A minibinder for an archaeal methylthioribose-1-phosphate isomerase

The binder covers a largely hydrophobic, mostly helical surface of archaeal S-methyl-5-thioribose-1-phosphate isomerase, running from the enzyme's N-terminal tail across neighbouring helices and edged with charged residues. The binder has 67 residues in three helices. The first lies along the middle of the site, the second meets the tail, and the third touches one edge.

Target sequence: MQATRPTAHDLFYALRYMEESMEEGVDVVSAAEKYAEGIIDKCRRIGEHGEKLISDGSRVLTHCNAGALATIDYGTALAPLRVAHREGKRVFVYADETRPRMQGSLTVWELKEEGMECVLIADNAAGYLMKRGEVDLVIVGADRIARNGDVANKIGTYEKAVVAKENNIPFYVAAPVSTFDLSIETGEEIVIEERSEVELKEKNGCRLLPEWVKVRNPAFDVTPARYITGYITEDGIKRSL

Starting binder: RSRAELIAAVFIGELIAFAESRRYRTEIGRRLYREAVEELRELARENGAEEEFDRLLREAEERLRRR

Co-folded model of the target and the binder:
Amino acid sequence: MQATRPTAHDLFYALRYMEESMEEGVDVVSAAEKYAEGIIDKCRRIGEHGEKLISDGSRVLTHCNAGALATIDYGTALAPLRVAHREGKRVFVYADETRPRMQGSLTVWELKEEGMECVLIADNAAGYLMKRGEVDLVIVGADRIARNGDVANKIGTYEKAVVAKENNIPFYVAAPVSTFDLSIETGEEIVIEERSEVELKEKNGCRLLPEWVKVRNPAFDVTPARYITGYITEDGIKRSL
Amino acid sequence: RSRAELIAAVFIGELIAFAESRRYRTEIGRRLYREAVEELRELARENGAEEEFDRLLREAEERLRRR
């Protein structure tokens, strides 16, 4: 499983923060530590706001939840689940395995460490469970949110949103305010990175497919705002933009 | 204050937040951390900040061990 680079948007935001901190006479390591504390605090506040959406006995579906960088989901999508569980609610989680990079394995490990009930599912089993009425709520993260509320997130997020809406299941996006990019109007302006074909052709370093097999591997997709019930941020839950 | 130091500080802040997270307690999370270090070092190199990154990384990890 490979780490993901921060987006240009995320870098601009973070660099301005650091520039202001260093201009105020704060040494570089202390500025980095303060930045880290801010990230941790935002995740906690997202969890506190989002917990209110989770009823005792809720069955929650999540997709992705792995990244090494704060500007990528440090478990912002999991933060509401953690808070709800710590407050004594019974929360059951369906975790997408999240092909091709398999971030769902980290989700299962983290939730087990917290003592929560979680099962891993194939990504394309999510629709089956939603249609059967086995999912009460969907919570995912975001890599960028346009001014109109369109969300770029890990590939497969759009599918979850469409099926959730078809089955009248609330679909929430957990993200810090910094993920909102007000310089772009719609998600159509978000360039979607194609990742290496190796991610689909190999497993555990073993080639499964010949070189001539052509592959498309978009890392993210865009979910139009109309599929999104609300946005959980450190400042609260936003139902519309 | 140099742009190289700003870039390195951002990257180190990201790693500190990860190291203090519950993800770091898992074998998968520790592997992701090591991969993130290498990815951020390469990005720092591309931006002329590798020396600052490596220095700040060592200093930051030393501070974390003291806690």

Every structure and binding outcome here is predicted by computation, and none is measured. Edits are always to the binder, and each round is compared with the reference, the best design so far.

1. We begin on the third helix with p.Leu56Met and p.Glu59Gly, where Leu56 rests against target Val28 and Glu59 against target Val29. In this mutant, predicted target binding is preserved, and the starting design remains the reference. Neither new residue holds a steady contact, and the binder shifts on the surface. The original contacts at this edge therefore seem dispensable.

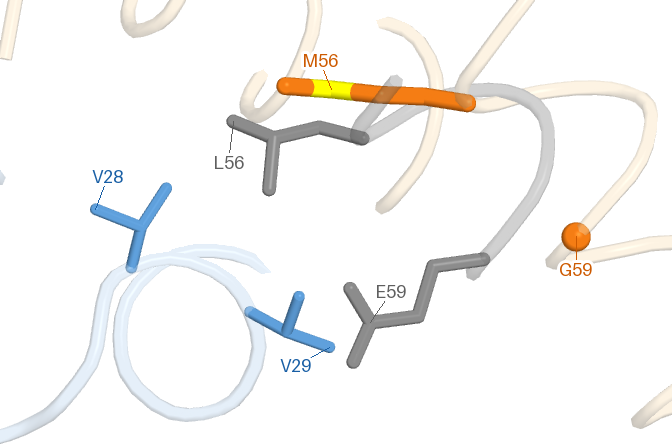
Edits p.Leu56Met and p.Glu59Gly beside target Val28 and Val29, with old side chains gray, new ones orange and target residues blue. Dashes in these pictures mark polar contacts in a single prediction; a bond that most other predictions lack is treated as absent in the text.

2. The edits p.Leu32Val and p.Glu35Asp shorten two side chains on the second helix, both lying against target Met1. The predicted binding call is no change, so the reference stays. Val32 and Asp35 only graze the target's tail, while binder Phe18 picks up target Ile72. Close packing on Met1 probably contributes little here.

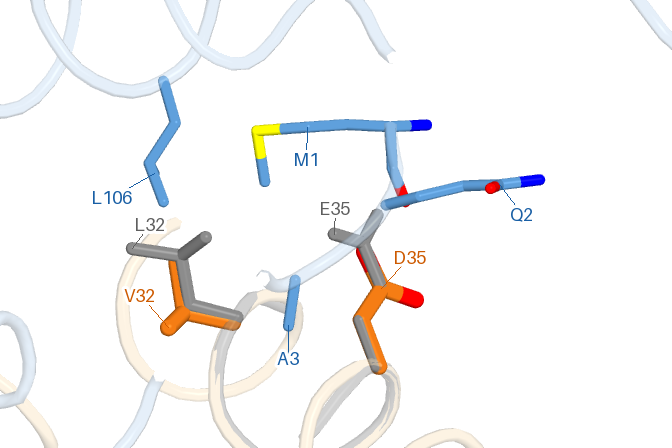
Edits p.Leu32Val and p.Glu35Asp near target Met1, Gln2, Ala3 and Leu106, with the old binder laid onto the new pose.

3. Two tyrosines come in with p.Phe11Tyr and p.Leu32Tyr. Phe11, on the first helix, contacts target Leu11, and Leu32 contacts target Met1. With these introduced, predicted affinity falls, and both are dropped. Tyr32 hydrogen-bonds to the backbone of target Gly67 and meets target Leu106, but Tyr11 only brushes its old partner and binder Leu43 leaves target Arg5 and Pro6. The new hydrogen bond may not repay the lost packing.

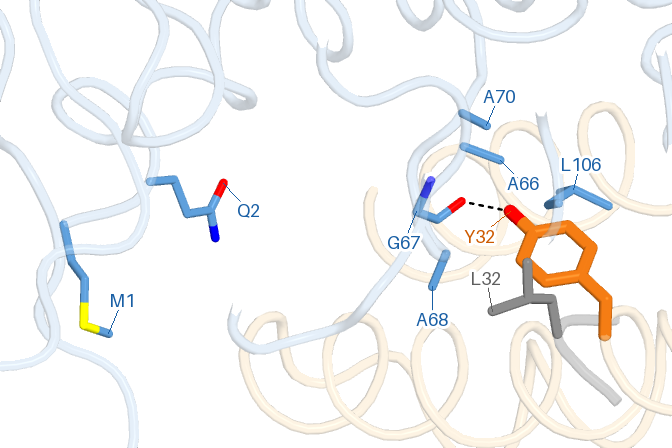
Edit p.Leu32Tyr with target Met1, Gly67 and Leu106 among the surrounding residues.

4. Next are p.Gly13Gln, p.Arg22Gln and p.Ile28Gln. Gly13, on the first helix, skims target Ala32, Tyr35, Ala36 and Ile39. Arg22, in the following loop, forms a salt bridge with target Glu114 but sits near the like-charged target Arg86. Ile28, on the second helix, grazes target Ser105 and Leu106. The mutant's predicted binding is greatly diminished, and it is discarded. No reliable pose emerges, so there are no new contacts to read. My suspicion is that glutamine cannot fit where glycine faces the target helix, but the edits cannot be separated.

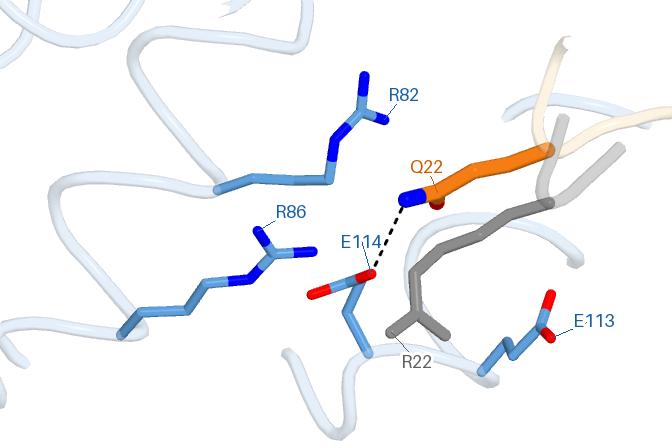
Edit p.Arg22Gln near target Arg82, Arg86, Glu113 and Glu114.

5. This round combines p.Leu6Tyr, p.Ala17Asn and p.Glu35Lys. On the first helix, Leu6 lies against target Glu19 and Met22, and Ala17 against target Ala36 and Ile39; Glu35 touches target Met1. The computed binding call is a large loss, and the reference stands. Again the binder finds no dependable placement. Asparagine is larger and more polar than alanine and may suit that hydrophobic spot poorly, though either other edit could contribute.

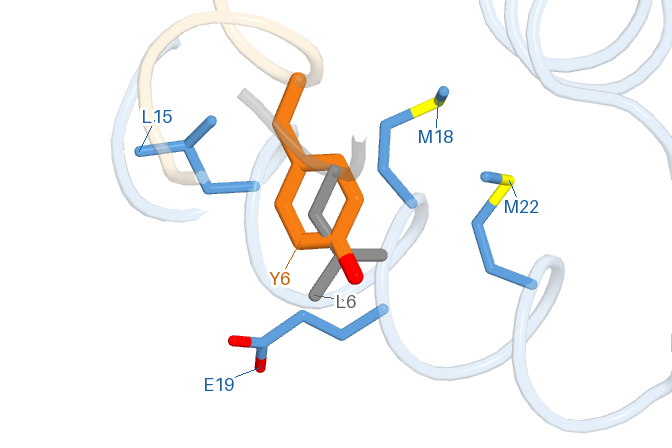
Edit p.Leu6Tyr beside target Leu15, Met18, Glu19 and Met22.

6. Now come p.Ala9Gly, p.Arg23Ala and p.Glu27Pro. Ala9, on the first helix, lightly touches target Met18, Val28 and Ala32. Arg23, in the loop, hydrogen-bonds to the backbone of target Asn65 and Asp73, lies against target Tyr74 and Leu106, and forms a salt bridge with target Glu110. Glu27, at the start of the second helix, has no steady partner. With all three introduced, predicted affinity rises, and this becomes the reference. Gly9 keeps the same light contacts, Ala23 retains only Leu106, and Pro27 packs against target Trp109. Proline often suits a helix's first turn, and the arginine's bonds may not have repaid the cost of burying its charge, but no single edit can take the credit.

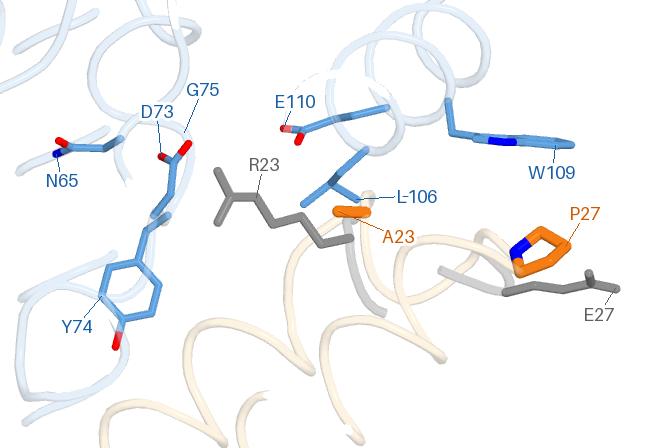
Edits p.Arg23Ala and p.Glu27Pro with target Asn65, Asp73, Tyr74, Leu106, Trp109 and Glu110.

7. Both p.Ile28Met and p.Leu40Gln are on the second helix. In the current reference, Ile28 contacts target Ser105, Leu106 and Trp109, and Leu40 contacts target Ala68. The mutant's modelled binding is enhanced, and both edits are carried forward. Met28 keeps only Trp109, Gln40 has no steady contact, and binder Glu14 loses a hydrogen bond to target Tyr35. Flexible methionine may sit more comfortably against the tryptophan ring, but the contacts do not really explain the gain.

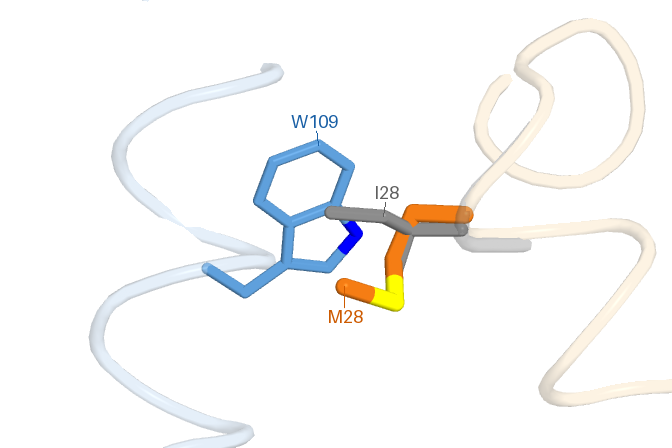
Edit p.Ile28Met beside target Trp109, with the old binder laid onto the new pose.

8. The edits p.Arg1His and p.Glu51Arg change the binder's first residue, which rests on target Met22, and a third-helix residue with no regular partner. The predicted binding call is no change, and neither is kept. His1 still lies on Met22 and Arg51 makes no steady contact, so the charge reversal probably falls outside the interface.

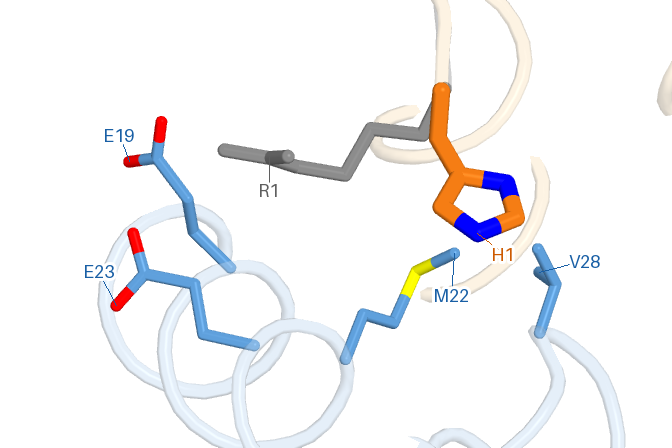
Edit p.Arg1His near target Glu19, Met22, Glu23 and Val28.

9. Here we have p.Arg1Leu and p.Ala60Leu. Arg1 touches target Met22, and Ala60, on the third helix, just reaches target Val29. With the two leucines introduced, predicted affinity falls sharply, leaving the reference as it is. Leu1 contacts both Met22 and target Val28, whereas Leu60 finds no steady partner and binder Leu56 loses Val29. The bulkier residue 60 might displace the third helix, but such modest contact changes do not account for so large a drop.

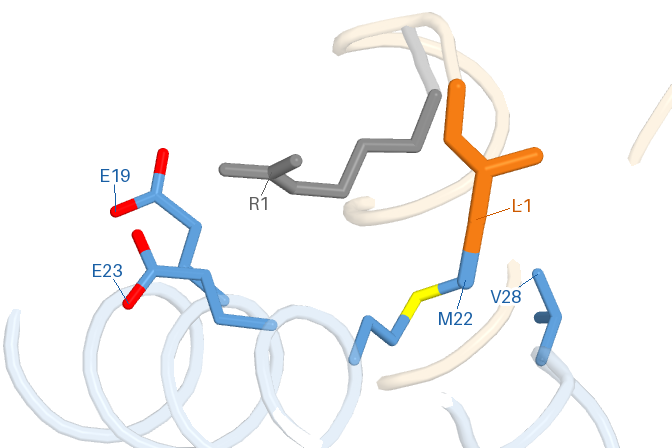
Edit p.Arg1Leu near target Glu19, Met22, Glu23 and Val28.

10. This round pairs p.Val10Leu with p.Leu32Val. Val10, on the first helix, nestles among target Leu11, Ala14, Leu15 and Tyr35, while Leu32 contacts target Met1 and Leu106. The mutant's predicted binding is much diminished, and it is set aside. Leu10 trades Leu11 and Leu15 for target Met18, and Val32 moves to target Ala68. Since Val32 was tolerated in round 2, albeit in an earlier background, the likelier cause is that leucine is too long for the hollow that valine fills.

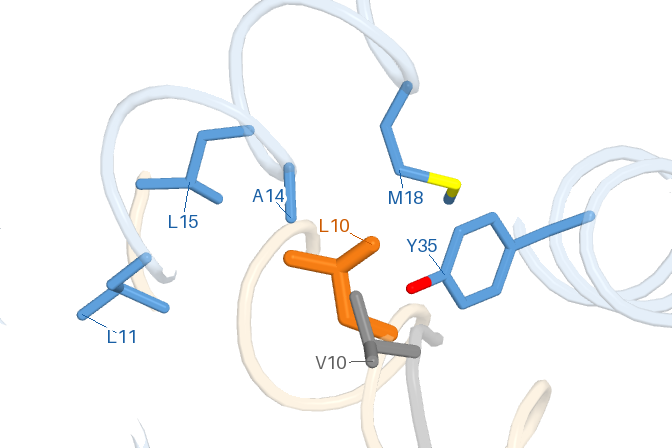
Edit p.Val10Leu among target Leu11, Ala14, Leu15, Met18 and Tyr35.

11. Next come p.Phe18Tyr and p.Glu39Gln. Phe18, on the first helix, grazes target Ala68 and Ala70, and Glu39, on the second, lies against target Gln2. The computed binding call is no change, and the reference is retained. Tyr18 settles against Ala68 and target Leu69, while Gln39 only brushes target Met1. Both substitutions are conservative, and their small effects may offset each other.

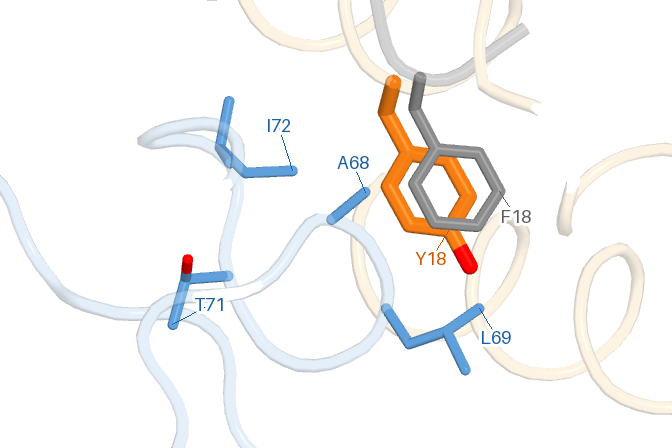
Edit p.Phe18Tyr with target Ala68, Leu69, Thr71 and Ile72.

12. The edits are p.Arg22Pro, p.Leu32Val and p.Gln40Tyr. Arg22 pairs with target Glu114 close to target Arg86, Leu32 contacts target Met1 and Leu106, and Gln40 has no steady partner. With these introduced, predicted affinity holds steady, and none is adopted. Pro22 rests against Glu114, Val32 keeps both partners, and Tyr40 reaches target Pro6. The lost salt bridge may be balanced by relief of the repulsion from Arg86 and by a new bridge from binder Arg25 to target Glu113.

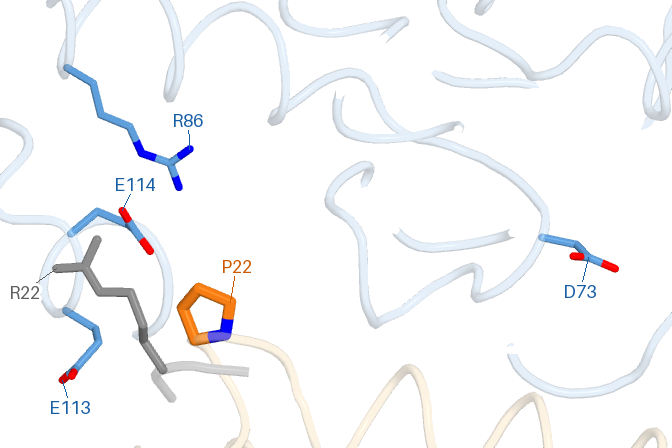
Edit p.Arg22Pro near target Asp73, Arg86, Glu113 and Glu114.

13. This round brings p.Gly9Val, p.Ala17Ile and p.Arg22Glu. Gly9 skims target Met18, Val28 and Ala32, Ala17 sits against target Ala36, and Arg22 bridges to target Glu114. The mutant's predicted binding is severely diminished, and it is not kept. There is no trustworthy pose to inspect. Two branched side chains on the contact face could hold the first helix off the target, and Glu22 could be repelled by Glu114.

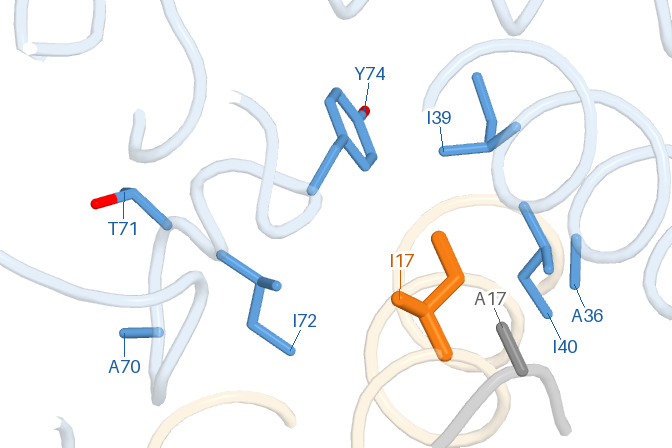
Edit p.Ala17Ile with target Ala36, Ile39, Ile40 and Tyr74 among its neighbours.

14. We turn to p.Ala17Thr, p.Arg22Tyr and p.Glu39Ile, whose original residues meet target Ala36, Glu114 and Gln2, respectively. The predicted binding call is a large loss, so the reference stays. The binder shifts: Thr17 contacts target Ile39 and Tyr74, Tyr22 hydrogen-bonds to target Glu110, and Ile39 of the binder meets target Leu69. Binder Glu46 loses its salt bridge to target Arg5. Polar or not, each replacement for Ala17 has accompanied a steep drop, which suggests a size limit, though none was tested alone.

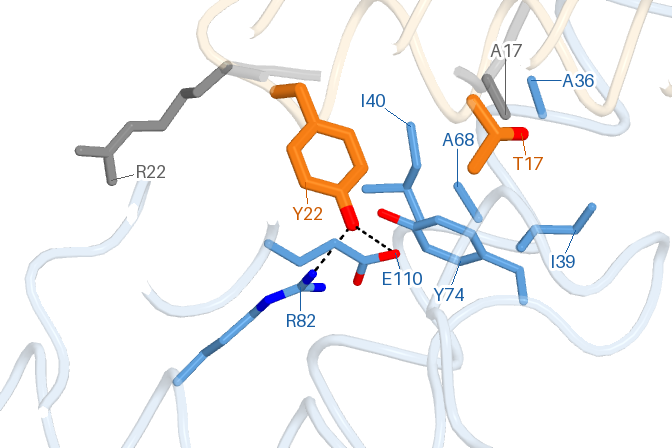
Edits p.Arg22Tyr and p.Ala17Thr with target Ala36, Ile39, Tyr74 and Glu110.

15. Now p.Gln40Tyr is paired with p.Leu56Ala. Gln40 has no steady contact, and Leu56 lies against target Val28 and Val29. With both introduced, predicted affinity rises, and this design becomes the reference. Tyr40 packs against target Thr4, while Ala56 only grazes the two valines. On the first helix, Glu5 gains target Met22, Val10 regains target Met18, and Glu14 recovers its hydrogen bond to target Tyr35. Tyr40 brought no net gain in round 12, so the smaller residue 56, or the combination, may let that helix seat better.

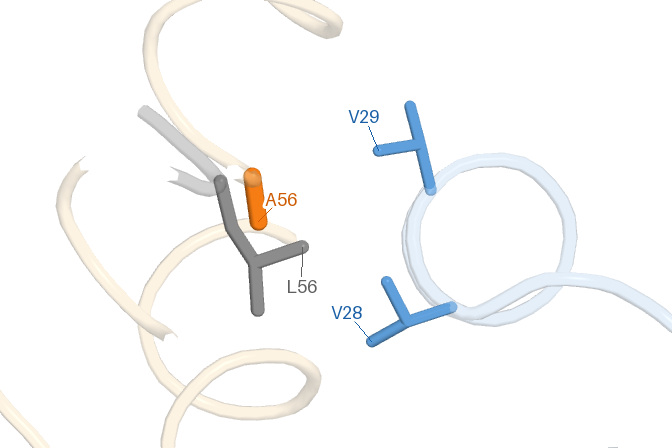
Edit p.Leu56Ala beside target Val28 and Val29.

16. The edits here are p.Gly13Leu, p.Arg22Leu and p.Leu43Arg. Gly13 skims target Ala32, Tyr35 and Ala36, Arg22 sits near target Arg86, and Leu43, on the second helix, rests against target Arg5. The mutant's predicted binding is greatly diminished, and the reference holds. Leu13 reaches target Tyr17, Met18, Ala32 and Tyr35, Leu22 meets target Arg82, Glu110 and Glu113, and Arg43 puts a positive charge beside Arg5. The pose shifts, with binder Glu5 and Ile7 losing their partners. Crowding at position 13 would fit round 4 too, and charge repulsion may add to it.

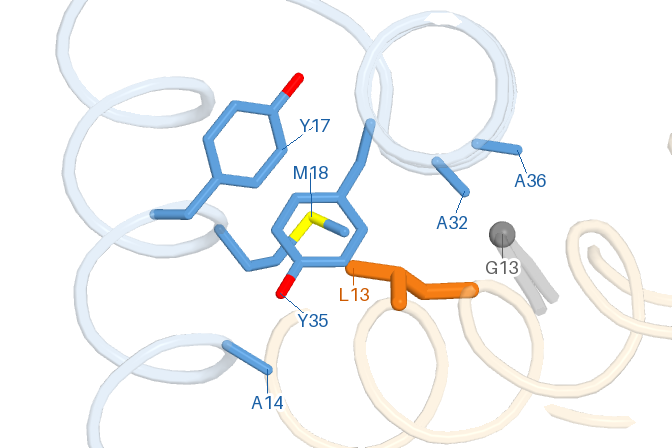
Edit p.Gly13Leu among target Tyr17, Met18, Ala32, Tyr35 and Ala36.

The best design overall comes from round 15. It carries p.Ala9Gly, p.Arg23Ala, p.Glu27Pro, p.Ile28Met, p.Leu40Tyr and p.Leu56Ala, has a confidently modelled interface, and is predicted to bind far better than the start.

Final binder: RSRAELIAGVFIGELIAFAESRAYRTPMGRRLYREAVEEYRELARENGAEEEFDRALREAEERLRRR

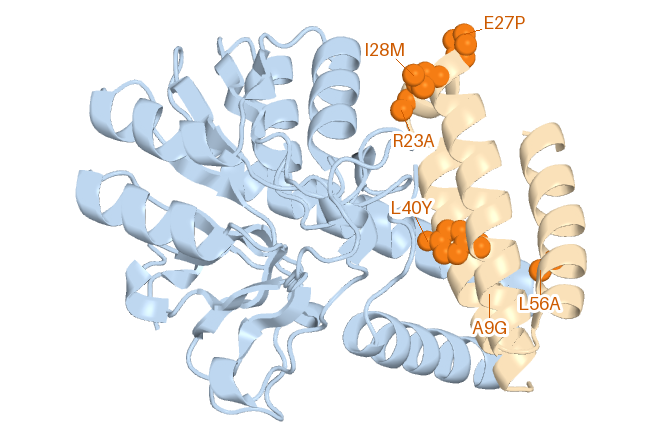
The whole final complex, with the target pale blue, the binder pale orange and side chains that differ from the start as orange spheres.

For this target, the predictions favor a first helix that lies close to the surface. It wants small residues at positions 9, 13 and 17, and valine at 10 against target Ala14, Leu15, Met18 and Tyr35. Binder Leu6, Ile7, Ile12 and Ile16 supply hydrophobic packing around them, and Glu14 hydrogen-bonds to target Tyr35.

Further along, the favored design sets nonpolar Ala23, Met28 and Leu32 against target Trp109, and Tyr40 and Leu43 against the target's tail. Complementary charges line the rim, with binder Glu46 meeting target Arg5 and binder Arg63 meeting target Asp27 and Glu33. Alanine is enough at position 56, and the salt bridges from positions 22 and 23 appear dispensable.

The predictions argue chiefly against added bulk at positions 9, 10, 13 and 17, and more tentatively against a large residue at 60 or a positive charge beside target Arg5. Because the edits came in groups, each preference is an inference, but a close fit appears to matter more here than extra contacts.